# Fitting a minibinder to a DUF3024 protein

How can a small protein cover exposed hydrophobic side chains while accommodating the charges beside them? That is the problem posed by the sheet of this DUF3024 domain-containing protein, approached here with a 71-residue minibinder. All structures and binding changes come from a model's assessment of each interface, not from measurement.

Target sequence: MSADRLVAGRRPLVVTAAQCAERLRVELEQYGIAADVHEGYGLALVSVWVELVVWTDGGYFRWRSGRTSTSGRPVYAFAPASDVVTAARRVAHRYGQLRQRYPRPPYLAEDGS

Starting binder: SAREVRRIRLIVFPAENGVVVFLYRVYRDGRATIKYLGHMSVRKLRRLARRLARRAPVEFAGDAELAERLR

In silico complex, binder last:
Amino acid sequence: MSADRLVAGRRPLVVTAAQCAERLRVELEQYGIAADVHEGYGLALVSVWVELVVWTDGGYFRWRSGRTSTSGRPVYAFAPASDVVTAARRVAHRYGQLRQRYPRPPYLAEDGS
Amino acid sequence: SAREVRRIRLIVFPAENGVVVFLYRVYRDGRATIKYLGHMSVRKLRRLARRLARRAPVEFAGDAELAERLR
């Protein structure tokens, strides 16, 4: 029974920014959150809400945390793209804060016009 | 008009030999759009920001240190 160790490589070794963003979009659906993915040049954005756009290059997700430093600069959050579940939970938390601040849902779409 | 842009945000992040830029626009009717501009030099980004400022207030966002240098 030495052949059962030959099932290797099931884990993706290379994940693109677009794939990471799509995984985040799908995971956000578990929270009832609709989002759009924009991609190009090895980069991807997940547009979730006004003031909530998540950026990735395939290594990390990054977004504005909603906090402001003492100097008035926005503080950014980040999470490894390899842990989409944790990233989605943290993004969903931020979404909840923003829903209270912006009760009318904006549409975020690529500018095609 | 309703299509008039009220606010512009250039979302910038460091990248090799330049910056990655996304164009975020908020319109008077409350809608927002994102346009992916890709990679460019800081000099080209600053020129773009000046052109856009004619239409609406422009803010740099994204990487805080980079946004501060661009002001």

Mutations are always in the binder. Each variant is built on and compared with the current lead, initially the starting design.

## The strands facing the target

What follows from R to V at position 3, a loop site without steady contact, and F to W at position 13, which rests on target W55 from strand 1?

Result: The pair is predicted to be very damaging. No reliable pose emerges, so contacts cannot explain why.

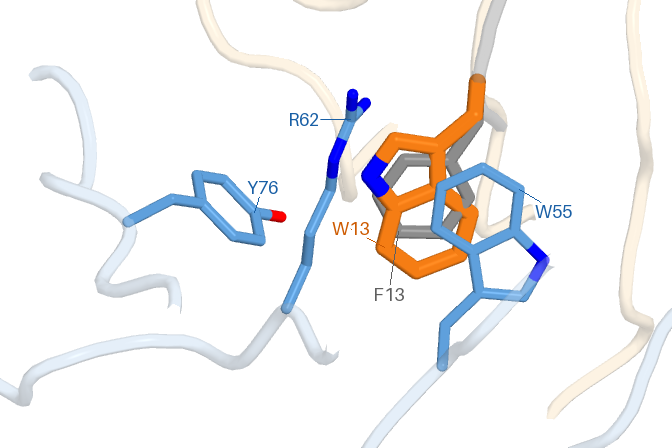
F to W at position 13, overlaid on the earlier pose near target W55, with the old side chain gray, the new orange and target residues blue. Here and below, any dashes link polar atoms that lie close in one sampled model; only those that persist from model to model count as bonds in the text.

How about F to Y at position 22 and A to M at position 61? The strand 2 phenylalanine covers target L43 and L45, while the strand 4 alanine grazes target R64 and Y76.

Result: This is expected to hurt, and the binder's placement becomes uncertain. A hydroxyl may suit the leucines poorly, though methionine could also contribute.

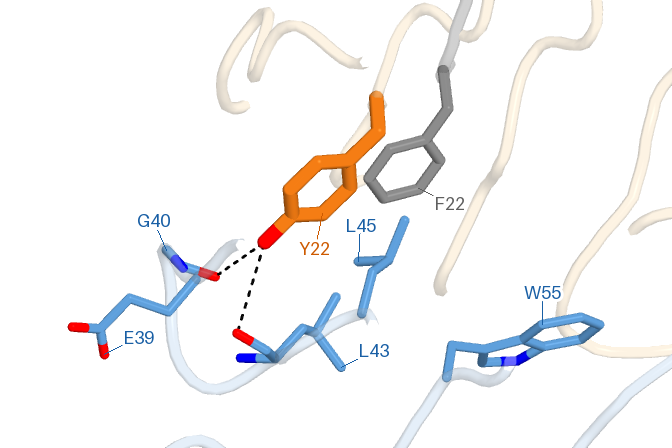
F to Y at position 22, near target L43 and L45.

In strand 3, what comes of A to T at position 32 and Y to V at position 36? The alanine shares a backbone hydrogen bond with target Y107, and the tyrosine lies against target G40 and Y41.

Result: The variant is computed to be favorable and becomes the current lead. Binder T32 meets target V50, V36 keeps target Y41, and binder R6 gains target Y107. Both new residues are beta-branched, which may steady the strand.

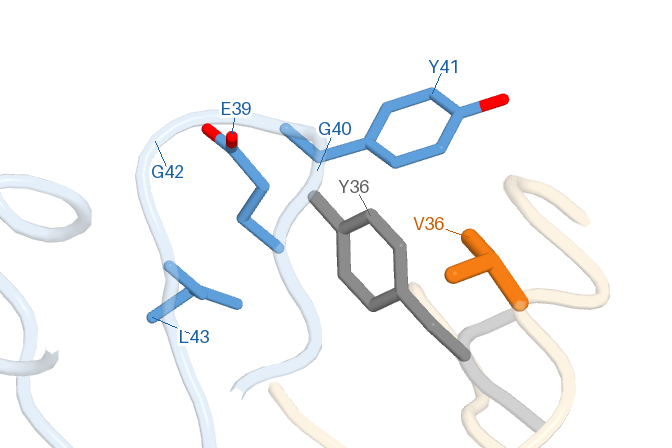
Y to V at position 36, near target G40 and Y41.

What if R to A at position 6, the strand 1 contact with target Y107, accompanies I to V at position 34, which touches target H38, L45 and V53 from strand 3?

Result: Binding is less likely, by the model. Alanine has no steady partner and valine retains only target H38, suggesting lost packing.

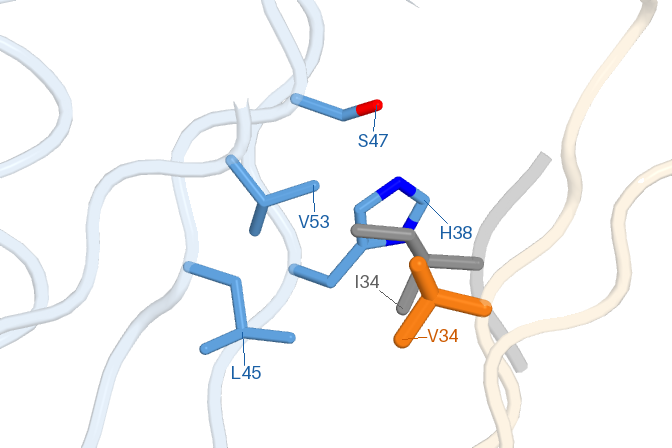
I to V at position 34, near target H38, L45 and V53.

## The center and the charged flank

Consider F to I at position 22, over target L43 and L45, with A to E at position 61, just brushing target R64 and Y76. How do they fare?

Result: They are predicted to be very harmful. With no dependable pose, loss of the ring's broad surface is only a possible cause.

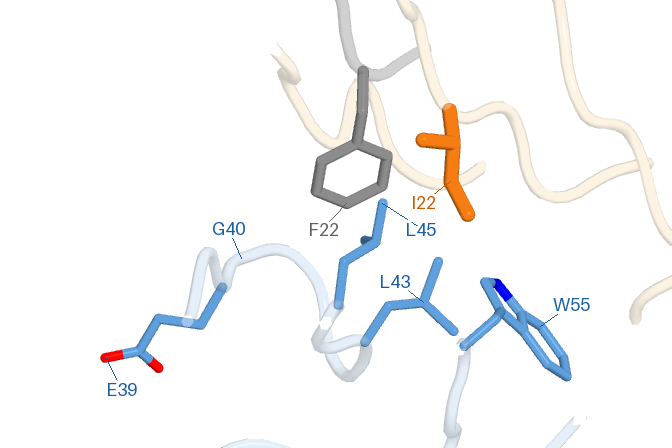
F to I at position 22, beside target L43 and L45.

What about I to V at position 34 with E to F at position 59? The isoleucine contacts target H38, L45 and V53, and the strand 4 glutamate forms a salt bridge with target R64.

Result: The combination is expected to hurt badly. Valine keeps only target H38, the salt bridge disappears, and the binder shifts, losing contacts with target V50, Y76 and Y107. Weakening two anchors together may let it slide.

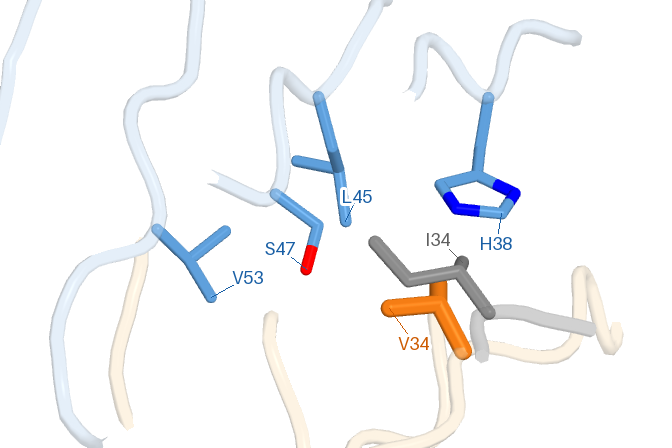
I to V at position 34, facing target H38, L45 and V53.

How does the interface respond to T to M at position 32, against target V50, and E to L at position 65, a helix 2 site with no steady partner?

Result: The change is computed to be unfavorable. Methionine reaches target S47, W49 and V50, while leucine finds no partner. The contacts do not explain the decline.

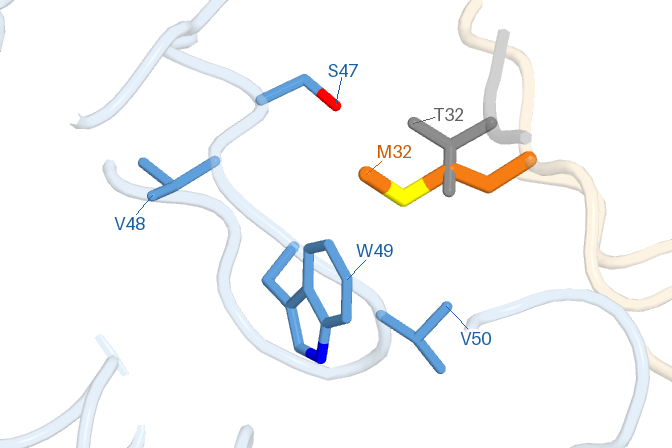
T to M at position 32, near target S47, W49 and V50.

What happens with R to M at position 6, on target Y107, and F to W at position 22, on target L43 and L45?

Result: By the model, this variant is far less likely to bind. Tryptophan adds target H38, E39 and G40, but position 6 loses its partner and binder T32 leaves target V50. The larger ring may disturb packing elsewhere.

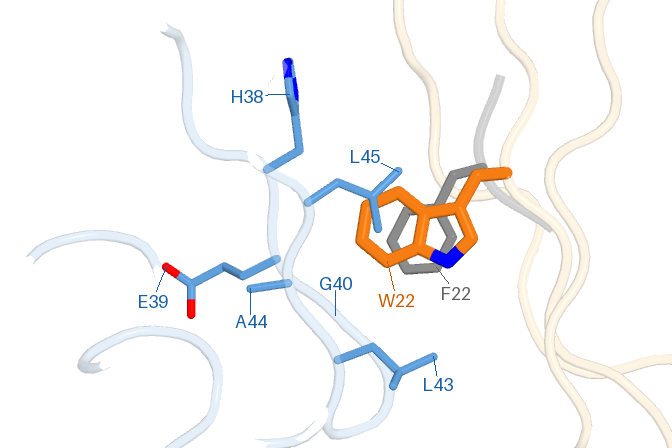
F to W at position 22, near target H38, E39, L43 and L45.

Take A to D at position 61, in light contact with target R64 and Y76, and A to P at position 64, which leans on target Y76 from helix 2. What changes?

Result: The pair is predicted to be advantageous and is carried forward. Aspartate forms a salt bridge with target R64 and a hydrogen bond to target Y76. Proline has no steady contact, and binder R6 loses target Y107. The new polar bonds plausibly help, though proline might also stabilize the helix's start.

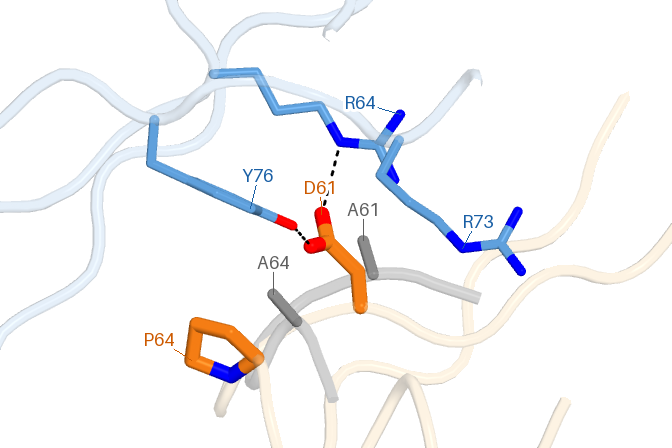
A to D at position 61 and A to P at position 64, near target R64, R73 and Y76.

## Around the target's paired leucines

What is the effect of N to D at position 17, a loop site lacking steady contact, with I to A at position 34, against target H38, L45 and V53?

Result: It is computed to be strongly unfavorable. Aspartate stays unengaged, alanine touches only target H38, and binder T32 loses target V50. A methyl group is probably too short to fill the space.

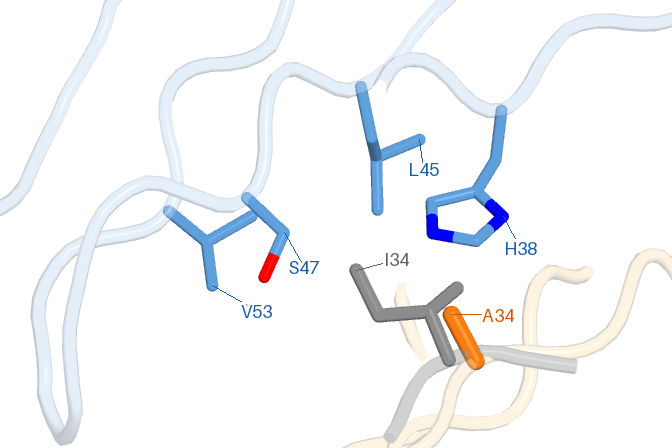
I to A at position 34, near target H38, L45 and V53.

In strand 1, binder R9 pairs with target E51 while lying against the like-charged target R64. What if R to Y at position 9 joins F to W at position 22, over target L43 and L45?

Result: These mutations are expected to hurt greatly. Tyrosine only skims target E51, and tryptophan again spreads toward target H38. Binder Y24 gains a hydrogen bond to the backbone of target W49, but binder V20 loses target L43. Both crowding and the missing salt bridge may matter.

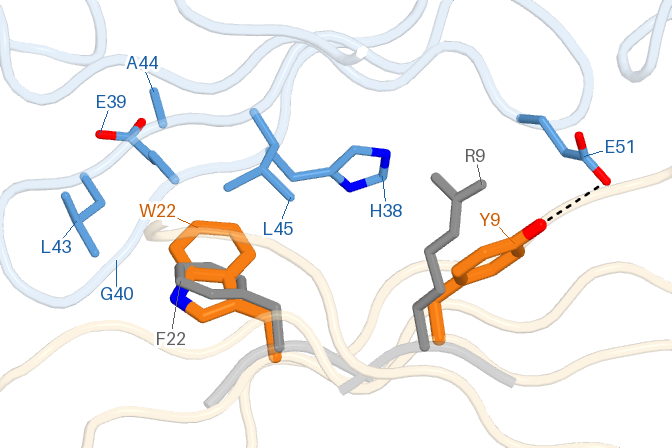
F to W at position 22 and R to Y at position 9, near target L43, L45 and E51.

How about F to Y at position 13, now on target L43 and W55, with R to L at position 31, a strand 3 site currently without a partner?

Result: The variant is predicted to be highly damaging. Tyrosine keeps target L43 but loses W55, and leucine hardly reaches target Y107. The hydroxyl may displace the ring from its hydrophobic seat.

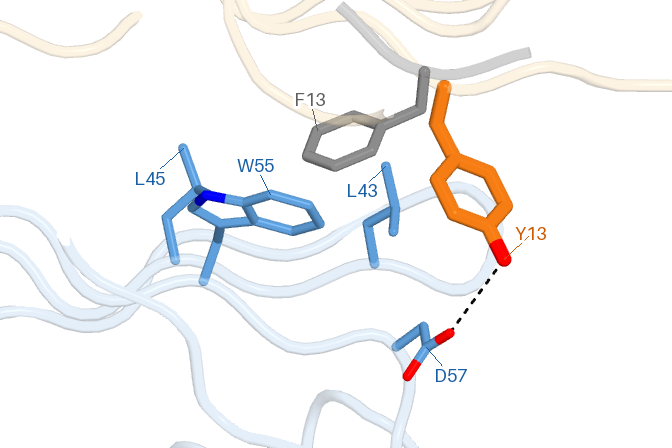
F to Y at position 13, near target L43 and W55.

What comes of F to L at position 22, covering target L43 and L45, plus I to V at position 34, touching target H38, L45 and V53?

Result: The model makes binding much less likely. Leucine loses target L43, valine loses target V53, the pose moves, and binder T32 leaves target V50. Hydrophobicity without enough reach appears insufficient.

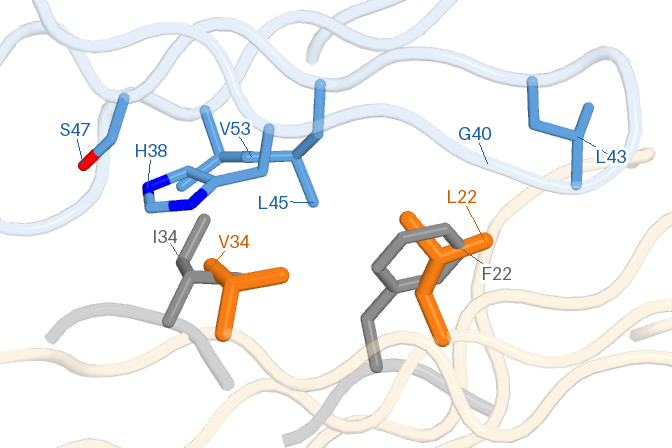
I to V at position 34 and F to L at position 22, near target L43, L45 and V53.

Suppose F to K at position 13, on target L43 and W55, comes with V to A at position 26, which grazes target V50 from strand 2. What then?

Result: This is predicted to be severely harmful. Lysine touches target L43 and hydrogen-bonds to the backbone of target Y41, while alanine still grazes target V50. Elsewhere, contacts form with target E39, S47 and R62, and others with target L43 and V53 vanish. The gains apparently cannot replace aromatic packing on target W55.

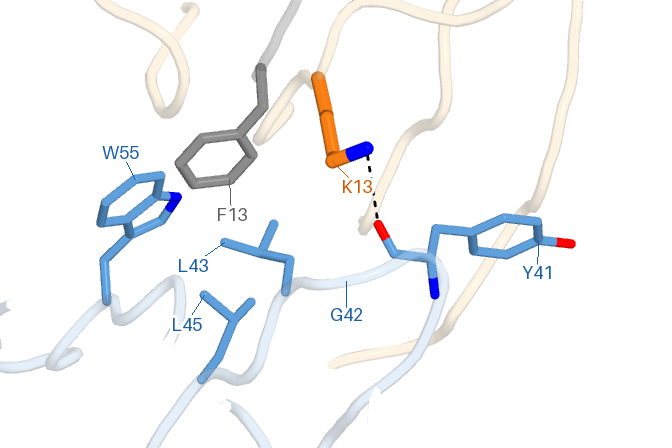
F to K at position 13, near target Y41, L43 and W55.

And F to D at position 22, on target L43 and L45, with I to M at position 34, on target H38, L45 and V53?

Result: The pair is computed to be very unfavorable, with no trustworthy pose. Burying a charge against leucines is probably costly, although methionine's share is unknown.

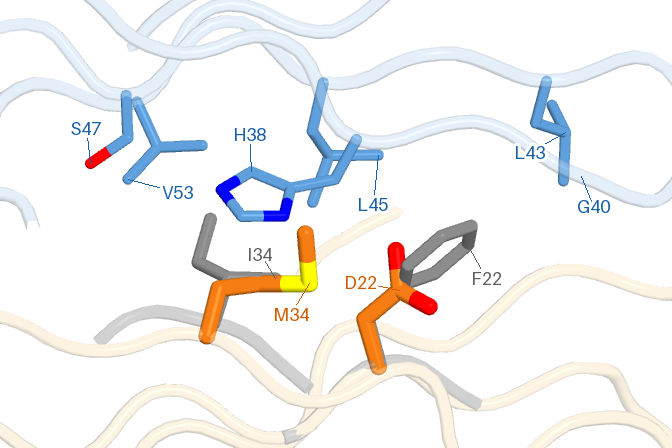
I to M at position 34 and F to D at position 22, overlaid on the earlier pose near target L43, L45 and V53.

## Around target V53 and Y107

Binder Y24, in strand 2, touches target V53 and hydrogen-bonds to the backbone of target E51. What follows from Y to V at position 24 with R to M at position 31, which lacks steady contact?

Result: The mutations are predicted to be tolerated, with about the same standing, so the current lead stays. Valine only brushes target L45 and V53, and binder T32 loses target V50. Methionine meets target Y107, binder I11 and D61 reach target W55, and D61 also presses against target R64. Gains and losses may cancel.

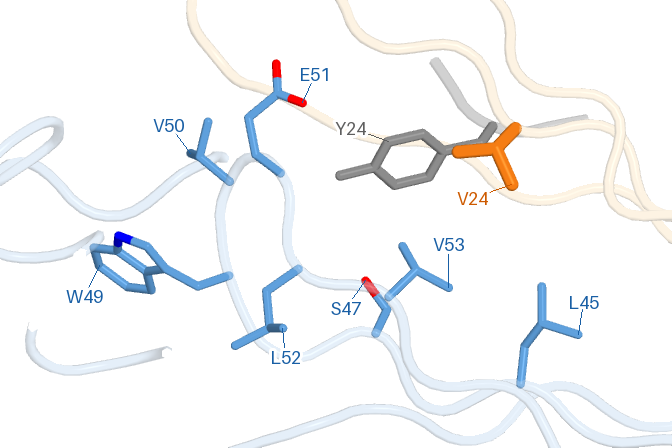
Y to V at position 24, near target L45, E51 and V53.

Within strand 1, what about R to V at position 6, now only skimming target V50, and I to F at position 11, resting on target L45?

Result: This is expected to help greatly, and the variant becomes the current lead. Phenylalanine spans target L45, V53 and W55, and valine contacts target Y107. Binder F22 gains target E39, while binder I34 gives up target V53. Fuller hydrophobic coverage is a likely reason, though neither mutation is tested alone.

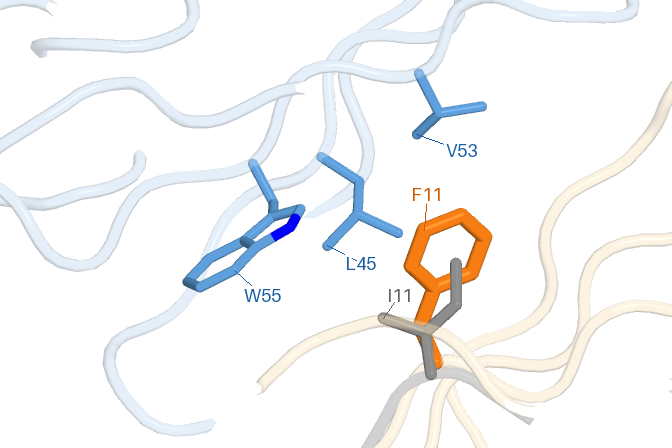
I to F at position 11, near target L45, V53 and W55.

What happens with R to Y at position 9, paired with target E51, and F to L at position 11, across target L45, V53 and W55?

Result: The change is predicted to be harmful and is not kept. Leucine holds only target L45, and binder positions 7 and 9 both lose salt bridges to target E51. Binder Y24 gains hydrogen bonds to the target backbone and binder I34 regains target V53, seemingly too little to compensate.

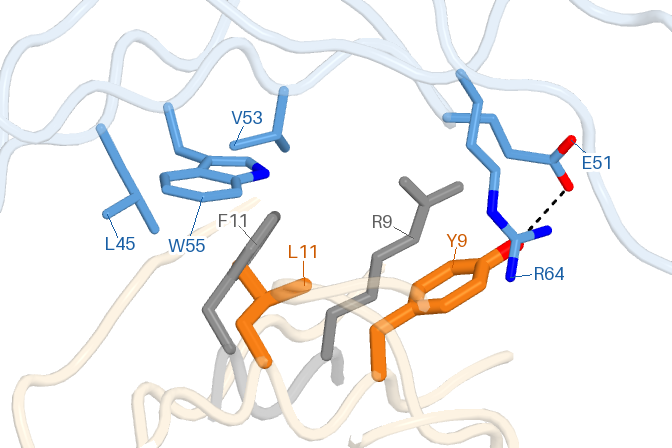
F to L at position 11 and R to Y at position 9, near target L45, E51, V53 and W55.

## What the target wants

The best design carries V6, F11, T32, V36, D61 and P64. Its modelled interface is confident, and it is predicted to be far more likely to bind than the start.

Final binder: SAREVVRIRLFVFPAENGVVVFLYRVYRDGRTTIKVLGHMSVRKLRRLARRLARRAPVEFDGDPELAERLR

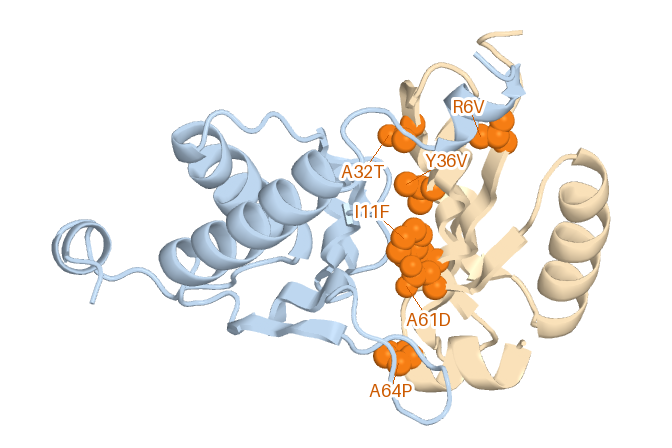
The final complex, with the target pale blue, the binder pale orange and side chains that differ from the start as orange spheres.

The predictions favor phenylalanines at binder positions 11, 13 and 22, together covering target L43, L45, V53 and W55, with isoleucine at 34 against target H38 and L45. Compact, branched residues at 6, 32 and 36 suit target Y107, V50 and Y41, respectively. Complementary charges surround this center: binder R7 and R9 pair with target E51, binder E59 and D61 with target R64, and binder E68 with target R73.

Because mutations come in pairs, individual preferences remain inferences. Still, the predictions argue against shortening position 34, giving up the charge at 9, or replacing the phenylalanines at 13 and 22 with larger, smaller or more polar side chains, even when a replacement touches more of the target.